# Varying a nanobody against ZapA

The target is the cell division protein ZapA from Prevotellaceae: MADDKLHIRLHVYDAELSVNVPREDEEYYRSAAKLITDTINTYSTLFKGKKGDKDIIYMAMLDIALRYKKESARNDTAPFNDILSKLTSEIEDALK

The starting binder is a nanobody: EVQLVESGGGLVQPGRSLTLSCAASGFAVLDYVMTWYRQAPGKQRELVAFIYRVVSFDADSVKGRFTISRDNAKNSIYLQMNSLRPEDTALYYCAAGTLDLKRREVIINYWGQGTQVTVSS

The two are predicted to dock like this:
């Protein structure tokens, strides 16, 4: 199969990142860059004149990381429960 | 239909504590900048505290004495008010705001009716 990667430049807040990404993932990368930018701008607005840039970035990172950790914990449990249900009724491999 | 309903106000002696509650309906408190404001007679309304997602803020005048908190399951916010002083006497408002990132402003969309806190010696 041919290599299906793109070289793209992402604007992330006040930085520009060059990355090589699978073509099918390009939209995810652009959406993630927007999420980071919007989240940093949110906390910058809330703490205008009250906090420095380092603290603002950490708040945004905590927000995003916490969302990820909660989603990961939920998803890890769901496939396990699905597998158990399928074992009582002739179950295939249920990992998504 | 959006509603914000404050409760918990009252008359208390200096040094005592009160907990204010604000129950929200019509939107999720996690998605809004949830805020406590207060207004004393003859004075401008002032910010007391806000909570948004993973952060909170307390105004300098109440820092160390007041704590804002959120209960997502009950769709409510609270203000724990300790070491109350006569200067804390005011009408306390719950408010919900959204961010306008282009204008770099918090816009208050909804206000509660307020709950009176009176601290008298």

The site is mostly helical. ZapA offers a hydrophobic patch made of Tyr43, Leu46, Phe47, Met59, Leu62 and Leu66, bordered by polar residues such as Asn41, Thr42 and Thr45 and charged ones such as Lys50, Asp63 and Arg67. The nanobody lays its CDR2 over the patch, while CDR3 runs along the stretch from target Asp38 to Lys48. Residues are numbered sequentially along each chain, without an antibody scheme.

All structures and binding outcomes here are computed predictions, and none was measured in an experiment. Each step compares a variant with the incumbent, the best design up to that point.

## Step 1: Arg104 to His

With Arg104 changed to His in CDR3, the nanobody is expected to bind about as well as before. Both residues form a backbone hydrogen bond to target Lys48, a link that apparently does not need the arginine side chain. The starting design remains the incumbent.

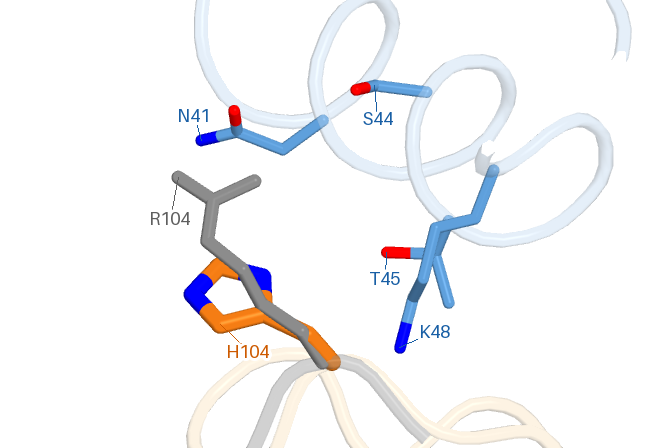
Arg104 to His, with the old side chain in gray, the new one in orange, and target Asn41, Ser44, Thr45 and Lys48 in blue. In every panel, a dashed line is a polar contact in that particular model; the text follows the consensus of the predictions, so the two can differ.

## Step 2: Leu99 to Val

Changing Leu99 to Val in CDR3 gives what is expected to be a far stronger binder. Valine sits against target Thr42, Thr45 and Leu46, just as leucine does, so the contacts alone do not explain the gain. The shorter side chain may simply fit this helix face more comfortably. Val99 is carried forward.

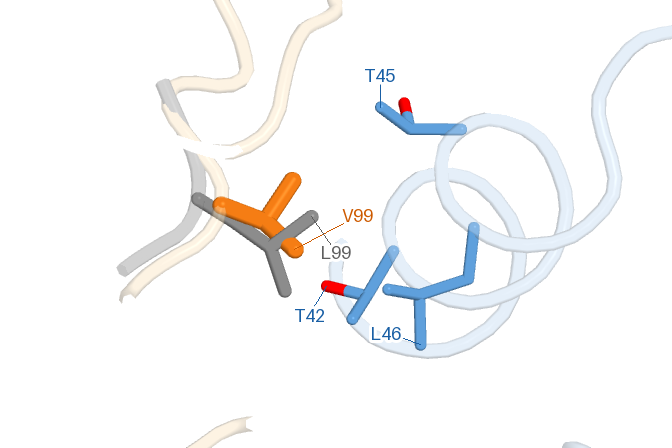
Leu99 to Val beside target Thr42, Thr45 and Leu46.

## Step 3: Arg53 to Phe and Phe57 to Asp

This variant pairs two CDR2 mutations, Arg53 to Phe and Phe57 to Asp, and is expected to be a stronger binder. Arg53 forms a salt bridge with target Asp63 but also lies near the like charge of target Arg67. Phenylalanine gives up both the attraction and the repulsion, keeps touching both residues and reaches target Leu66.

At position 57, aspartate stays against target Phe47 and adds a salt bridge with target Lys50. Nearby, binder Val54 trades contact with target Asp63 for Tyr43. Better charge matching is a plausible explanation, but neither mutation can be credited alone. Both join the incumbent.

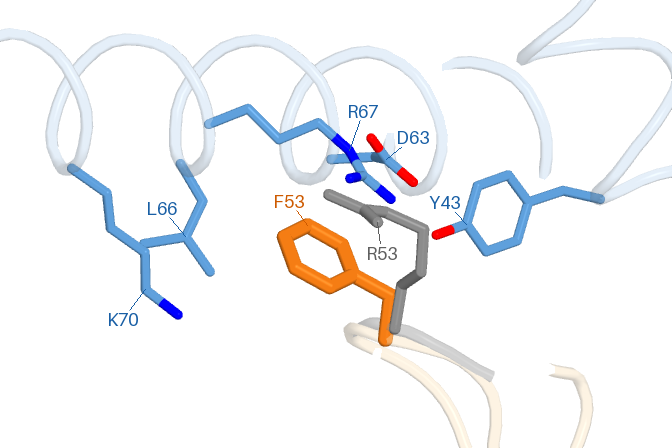
Arg53 to Phe among target Tyr43, Asp63, Leu66, Arg67 and Lys70.

## Step 4: Phe50 to Met

Replacing Phe50 with Met in CDR2 leaves expected binding about the same. The ring rests on target Leu46 and Phe47, whereas methionine keeps only Phe47. A long, flexible hydrophobic side chain seems an adequate substitute, though the incumbent keeps Phe50.

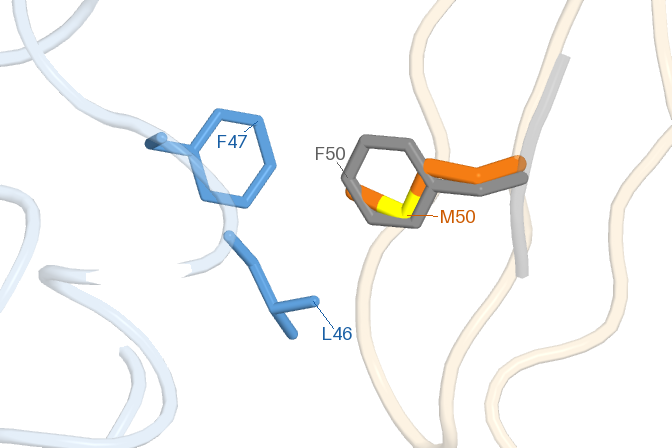
Phe50 to Met next to target Leu46 and Phe47.

## Step 5: Leu101 to Phe

Leu101 to Phe, in CDR3, is expected to make a weaker binder. The ring retains leucine's contacts with target Asp38 and Asn41 and adds Thr42. Elsewhere, binder Val54 gains contact with target Leu66, and binder Arg104 hydrogen bonds to target Ser44. These additions do not account for the decline, although a bulky aromatic group may suit this polar edge poorly. Leu101 stays.

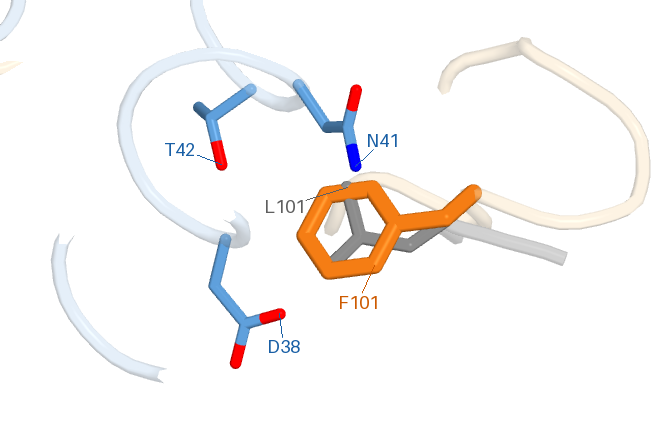
Leu101 to Phe with target Asp38, Asn41 and Thr42.

## Step 6: Tyr52 to Asn

When Tyr52 in CDR2 becomes Asn, a far weaker binder is expected. Tyrosine lies across target Thr42, Tyr43 and Leu46, while the variant cannot be placed on ZapA with confidence. A small polar amide probably cannot replace that broad packing surface, and the mutation is dropped.

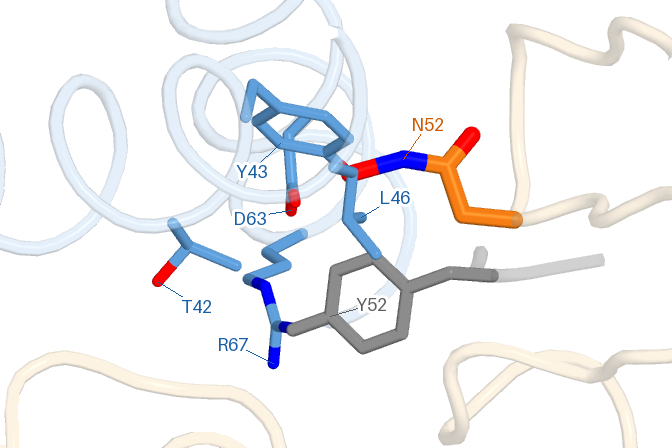
Tyr52 to Asn, shown with target Thr42, Tyr43, Leu46, Asp63 and Arg67.

## Step 7: Arg104 to Tyr

The Arg104 to Tyr variant is expected to be neither a stronger nor a weaker binder. Tyrosine preserves the backbone hydrogen bond to target Lys48 and also leans on target Asn41. That extra contact brings no evident benefit, so arginine remains.

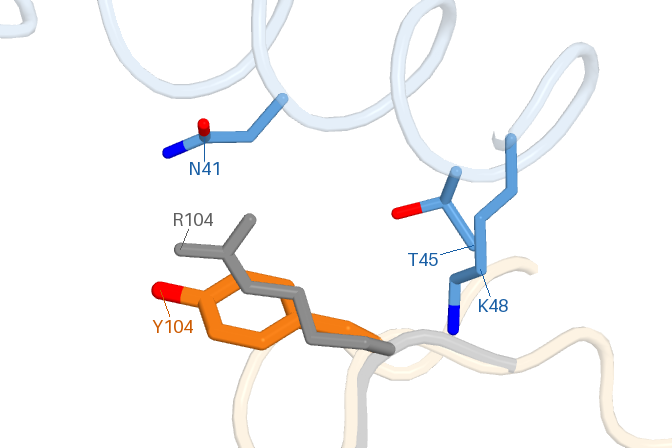
Arg104 to Tyr near target Asn41, Thr45 and Lys48.

## Step 8: Leu30 to Ser

Mutating Leu30 to Ser in CDR1 makes little difference to expected binding. Neither residue holds a steady contact with ZapA, which likely explains why a change in both size and polarity is tolerated. The incumbent is unchanged.

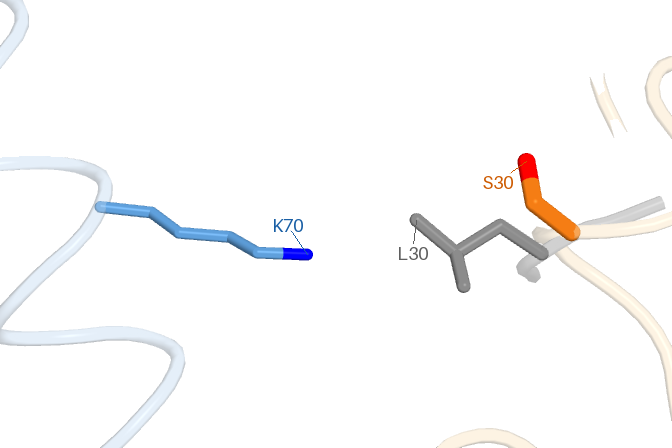
Leu30 to Ser, with target Lys70 in view.

## Step 9: Val55 to Gly

With Val55 changed to Gly in CDR2, the design is expected to be a stronger binder. Valine presses against target Tyr43, Phe47 and Met59, whereas glycine only grazes Phe47 and Met59. However, neighboring binder Val54 gains a backbone hydrogen bond to target Tyr43 and contacts with target Met59 and Asp63. Binder Asp57 loses its contact with target Phe47.

Glycine takes up little room and permits backbone shapes that other residues resist, so it may let the loop settle with Val54 better seated. Gly55 is carried forward.

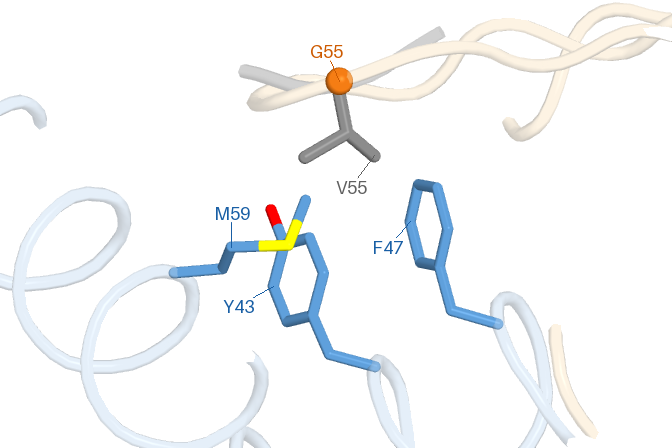
Val55 to Gly beside target Tyr43, Phe47 and Met59.

## Step 10: Val99 to Gly

Val99 to Gly is expected to yield a much weaker binder. Valine's contacts with target Thr42, Thr45 and Leu46 disappear, and a new salt bridge between binder Asp31 and target Arg67 does not make up the loss. Together with step 2, this suggests a preferred size: leucine is too large, while glycine leaves the space empty. Val99 is retained.

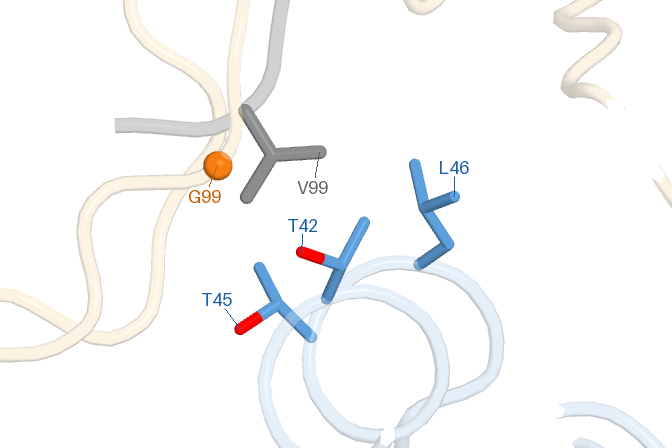
Val99 to Gly with target Thr42, Thr45 and Leu46.

## Step 11: Ser56 to Phe

Swapping Ser56 for Phe in CDR2 gives a binder of about the same expected strength. Serine only brushes target Phe47, and the much larger ring does no more. Being near a hydrophobic patch does not ensure that a side chain will pack into it. Ser56 stays.

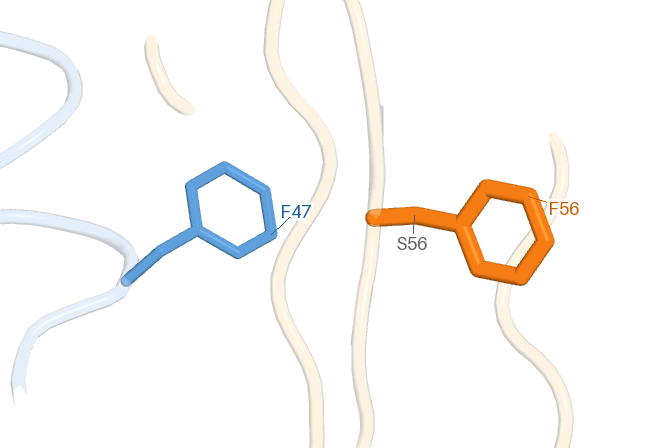
Ser56 to Phe near target Phe47.

## Step 12: Phe50 to Val

The Phe50 to Val variant is expected to be a far weaker binder. The incumbent's ring covers target Leu46 and Phe47, but with valine no reliable binding arrangement emerges. Since methionine is tolerated in step 4, the likely problem is reach: valine is hydrophobic but short. The mutation is set aside.

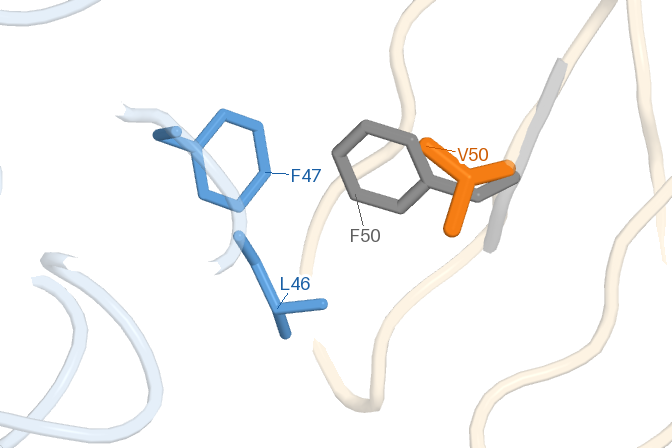
Phe50 to Val, laid onto the incumbent's pose, with target Leu46 and Phe47.

## Step 13: Asp58 to Tyr and Leu101 to Gln

Together, Asp58 to Tyr in CDR2 and Leu101 to Gln in CDR3 leave expected binding level with the incumbent. Position 58 loses its backbone hydrogen bond to target Lys50 and keeps only a glancing contact. Gln101 gives up leucine's contact with target Asn41 but still rests on target Asp38, hydrogen bonding to that residue's backbone and to target Thr42. Binder Asp57 also regains contact with target Phe47.

The mutations could each be neutral, or their effects could cancel. Neither is kept.

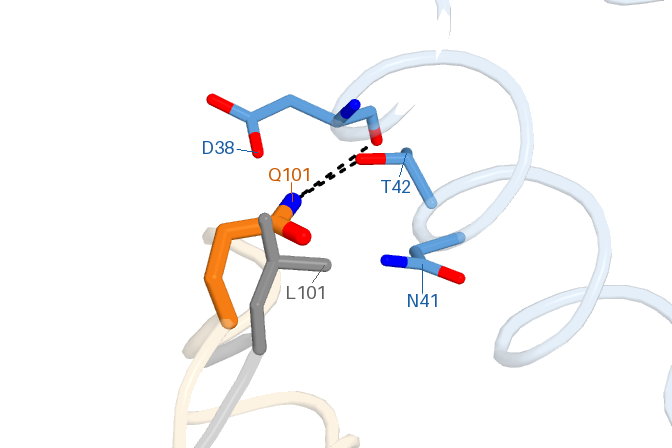
Leu101 to Gln beside target Asp38, Asn41 and Thr42.

## Step 14: Arg104 to Ala

After Arg104 is changed to Ala, a comparable binder is expected. In the current incumbent, arginine only skims target Asn41, Ser44, Thr45 and Lys48, and alanine lightly touches Thr45 and Lys48. With histidine and tyrosine also neutral, this side chain appears to contribute little. The incumbent stands.

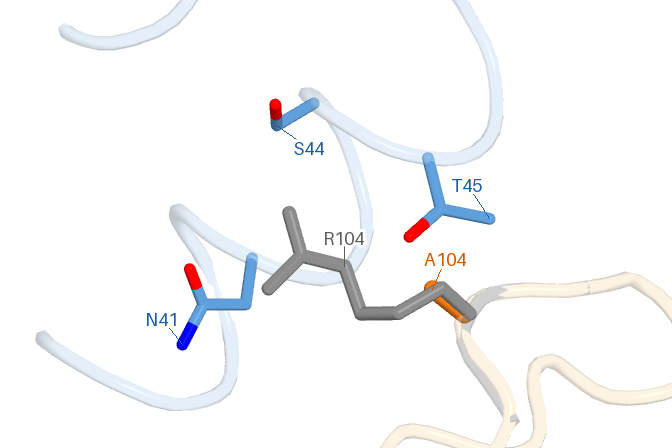
Arg104 to Ala with target Asn41, Ser44 and Thr45.

## Step 15: Phe50 to Ala

Phe50 to Ala is expected to produce a much weaker binder. As with valine, the variant has no dependable placement on ZapA. A methyl group presumably falls well short of target Leu46 and Phe47, which the ring reaches, supporting the idea that this position needs length and bulk. Phe50 remains.

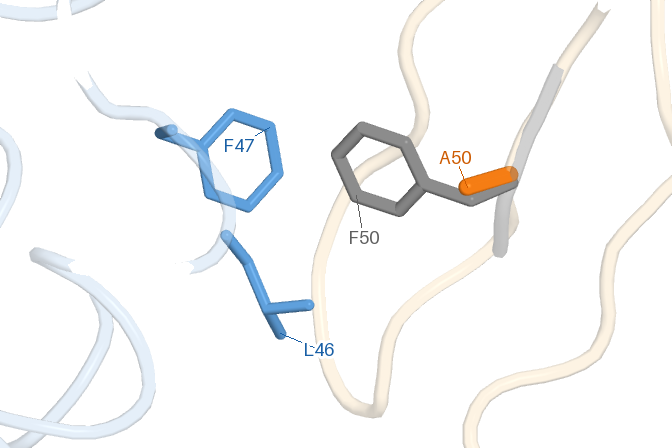
Phe50 to Ala, superimposed on the incumbent's pose, with target Leu46 and Phe47.

## Step 16: Tyr52 to Ile and Gly55 to Asp

A variant carrying both Tyr52 to Ile and Gly55 to Asp is expected to be a far weaker binder. Its position on ZapA is too uncertain to assign new contacts. Isoleucine removes the ring that lies on target Thr42, Tyr43 and Leu46, while aspartate puts a charge where glycine skirts target Phe47 and Met59. Either could be responsible, and this step cannot separate them. Both are discarded.

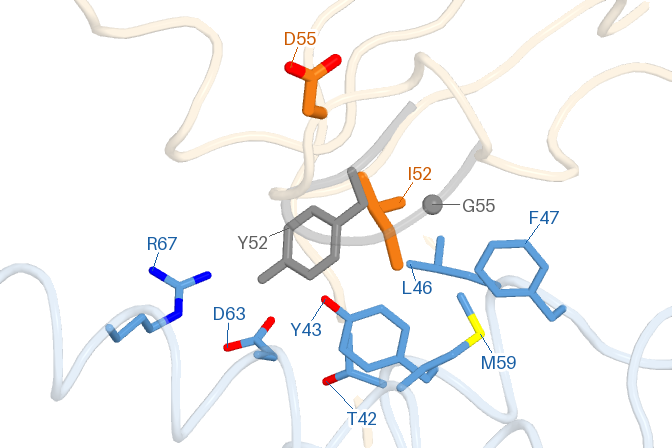
Tyr52 to Ile and Gly55 to Asp, laid onto the incumbent's pose, with target residues including Thr42, Tyr43, Leu46, Phe47 and Met59.

## Step 17: Asp58 to Ala

Changing Asp58 to Ala leaves expected binding essentially unchanged. The backbone hydrogen bond to target Lys50 gives way to a faint contact. That bond seems dispensable, perhaps because other acidic binder residues also engage the lysine. The incumbent keeps Asp58.

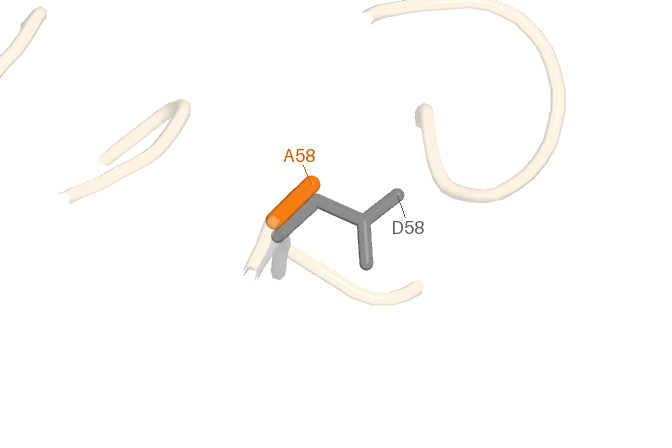
Asp58 to Ala, with no target residue close enough to be drawn.

## The resulting design

The best design combines Leu99 to Val, Arg53 to Phe, Phe57 to Asp and Val55 to Gly. It is expected to be a far stronger binder than the start, and its interface is predicted with confidence.

Its sequence is: EVQLVESGGGLVQPGRSLTLSCAASGFAVLDYVMTWYRQAPGKQRELVAFIYFVGSDDADSVKGRFTISRDNAKNSIYLQMNSLRPEDTALYYCAAGTVDLKRREVIINYWGQGTQVTVSS

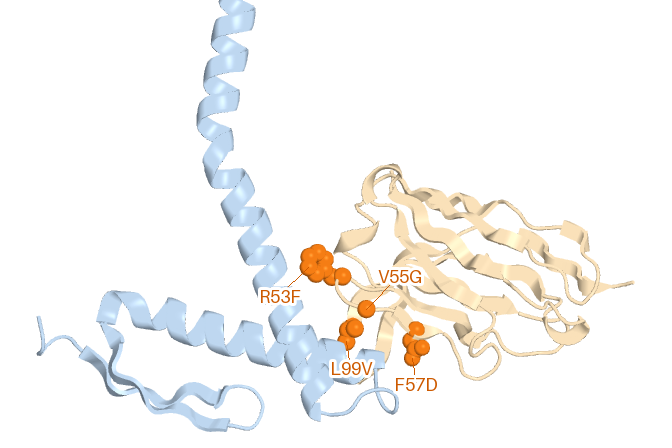
The whole complex, with ZapA in pale blue, the nanobody in pale orange and the side chains that differ from the start as orange spheres.

## What ZapA wants from a binder

The predictions favor a hydrophobic core built mainly from CDR2. Binder position 50 needs a large nonpolar side chain, Phe or Met, to reach target Phe47, and Tyr52 supplies a broad surface against target Thr42, Tyr43 and Leu46. Glycine is preferred at binder position 55, apparently letting Val54 settle against target Tyr43 and Met59. In CDR3, position 99 does best with a compact valine against target Thr42, Thr45 and Leu46.

Around that core, the predictions favor Phe53 and Asp57, tested only as a pair. They put an uncharged ring by target Leu66 and Arg67 and a negative charge by target Lys50, which also forms a salt bridge with binder Asp60. Binder positions 30, 56, 58 and 104 tolerate the substitutions tried, with no predicted gain.

The changes to avoid in the binder are short side chains at 50, a small polar residue at 52, leucine or glycine at 99, phenylalanine at 101, and the combination of Ile52 with Asp55. On this surface, the predictions reward a side chain of fitting size more reliably than one that simply adds contacts.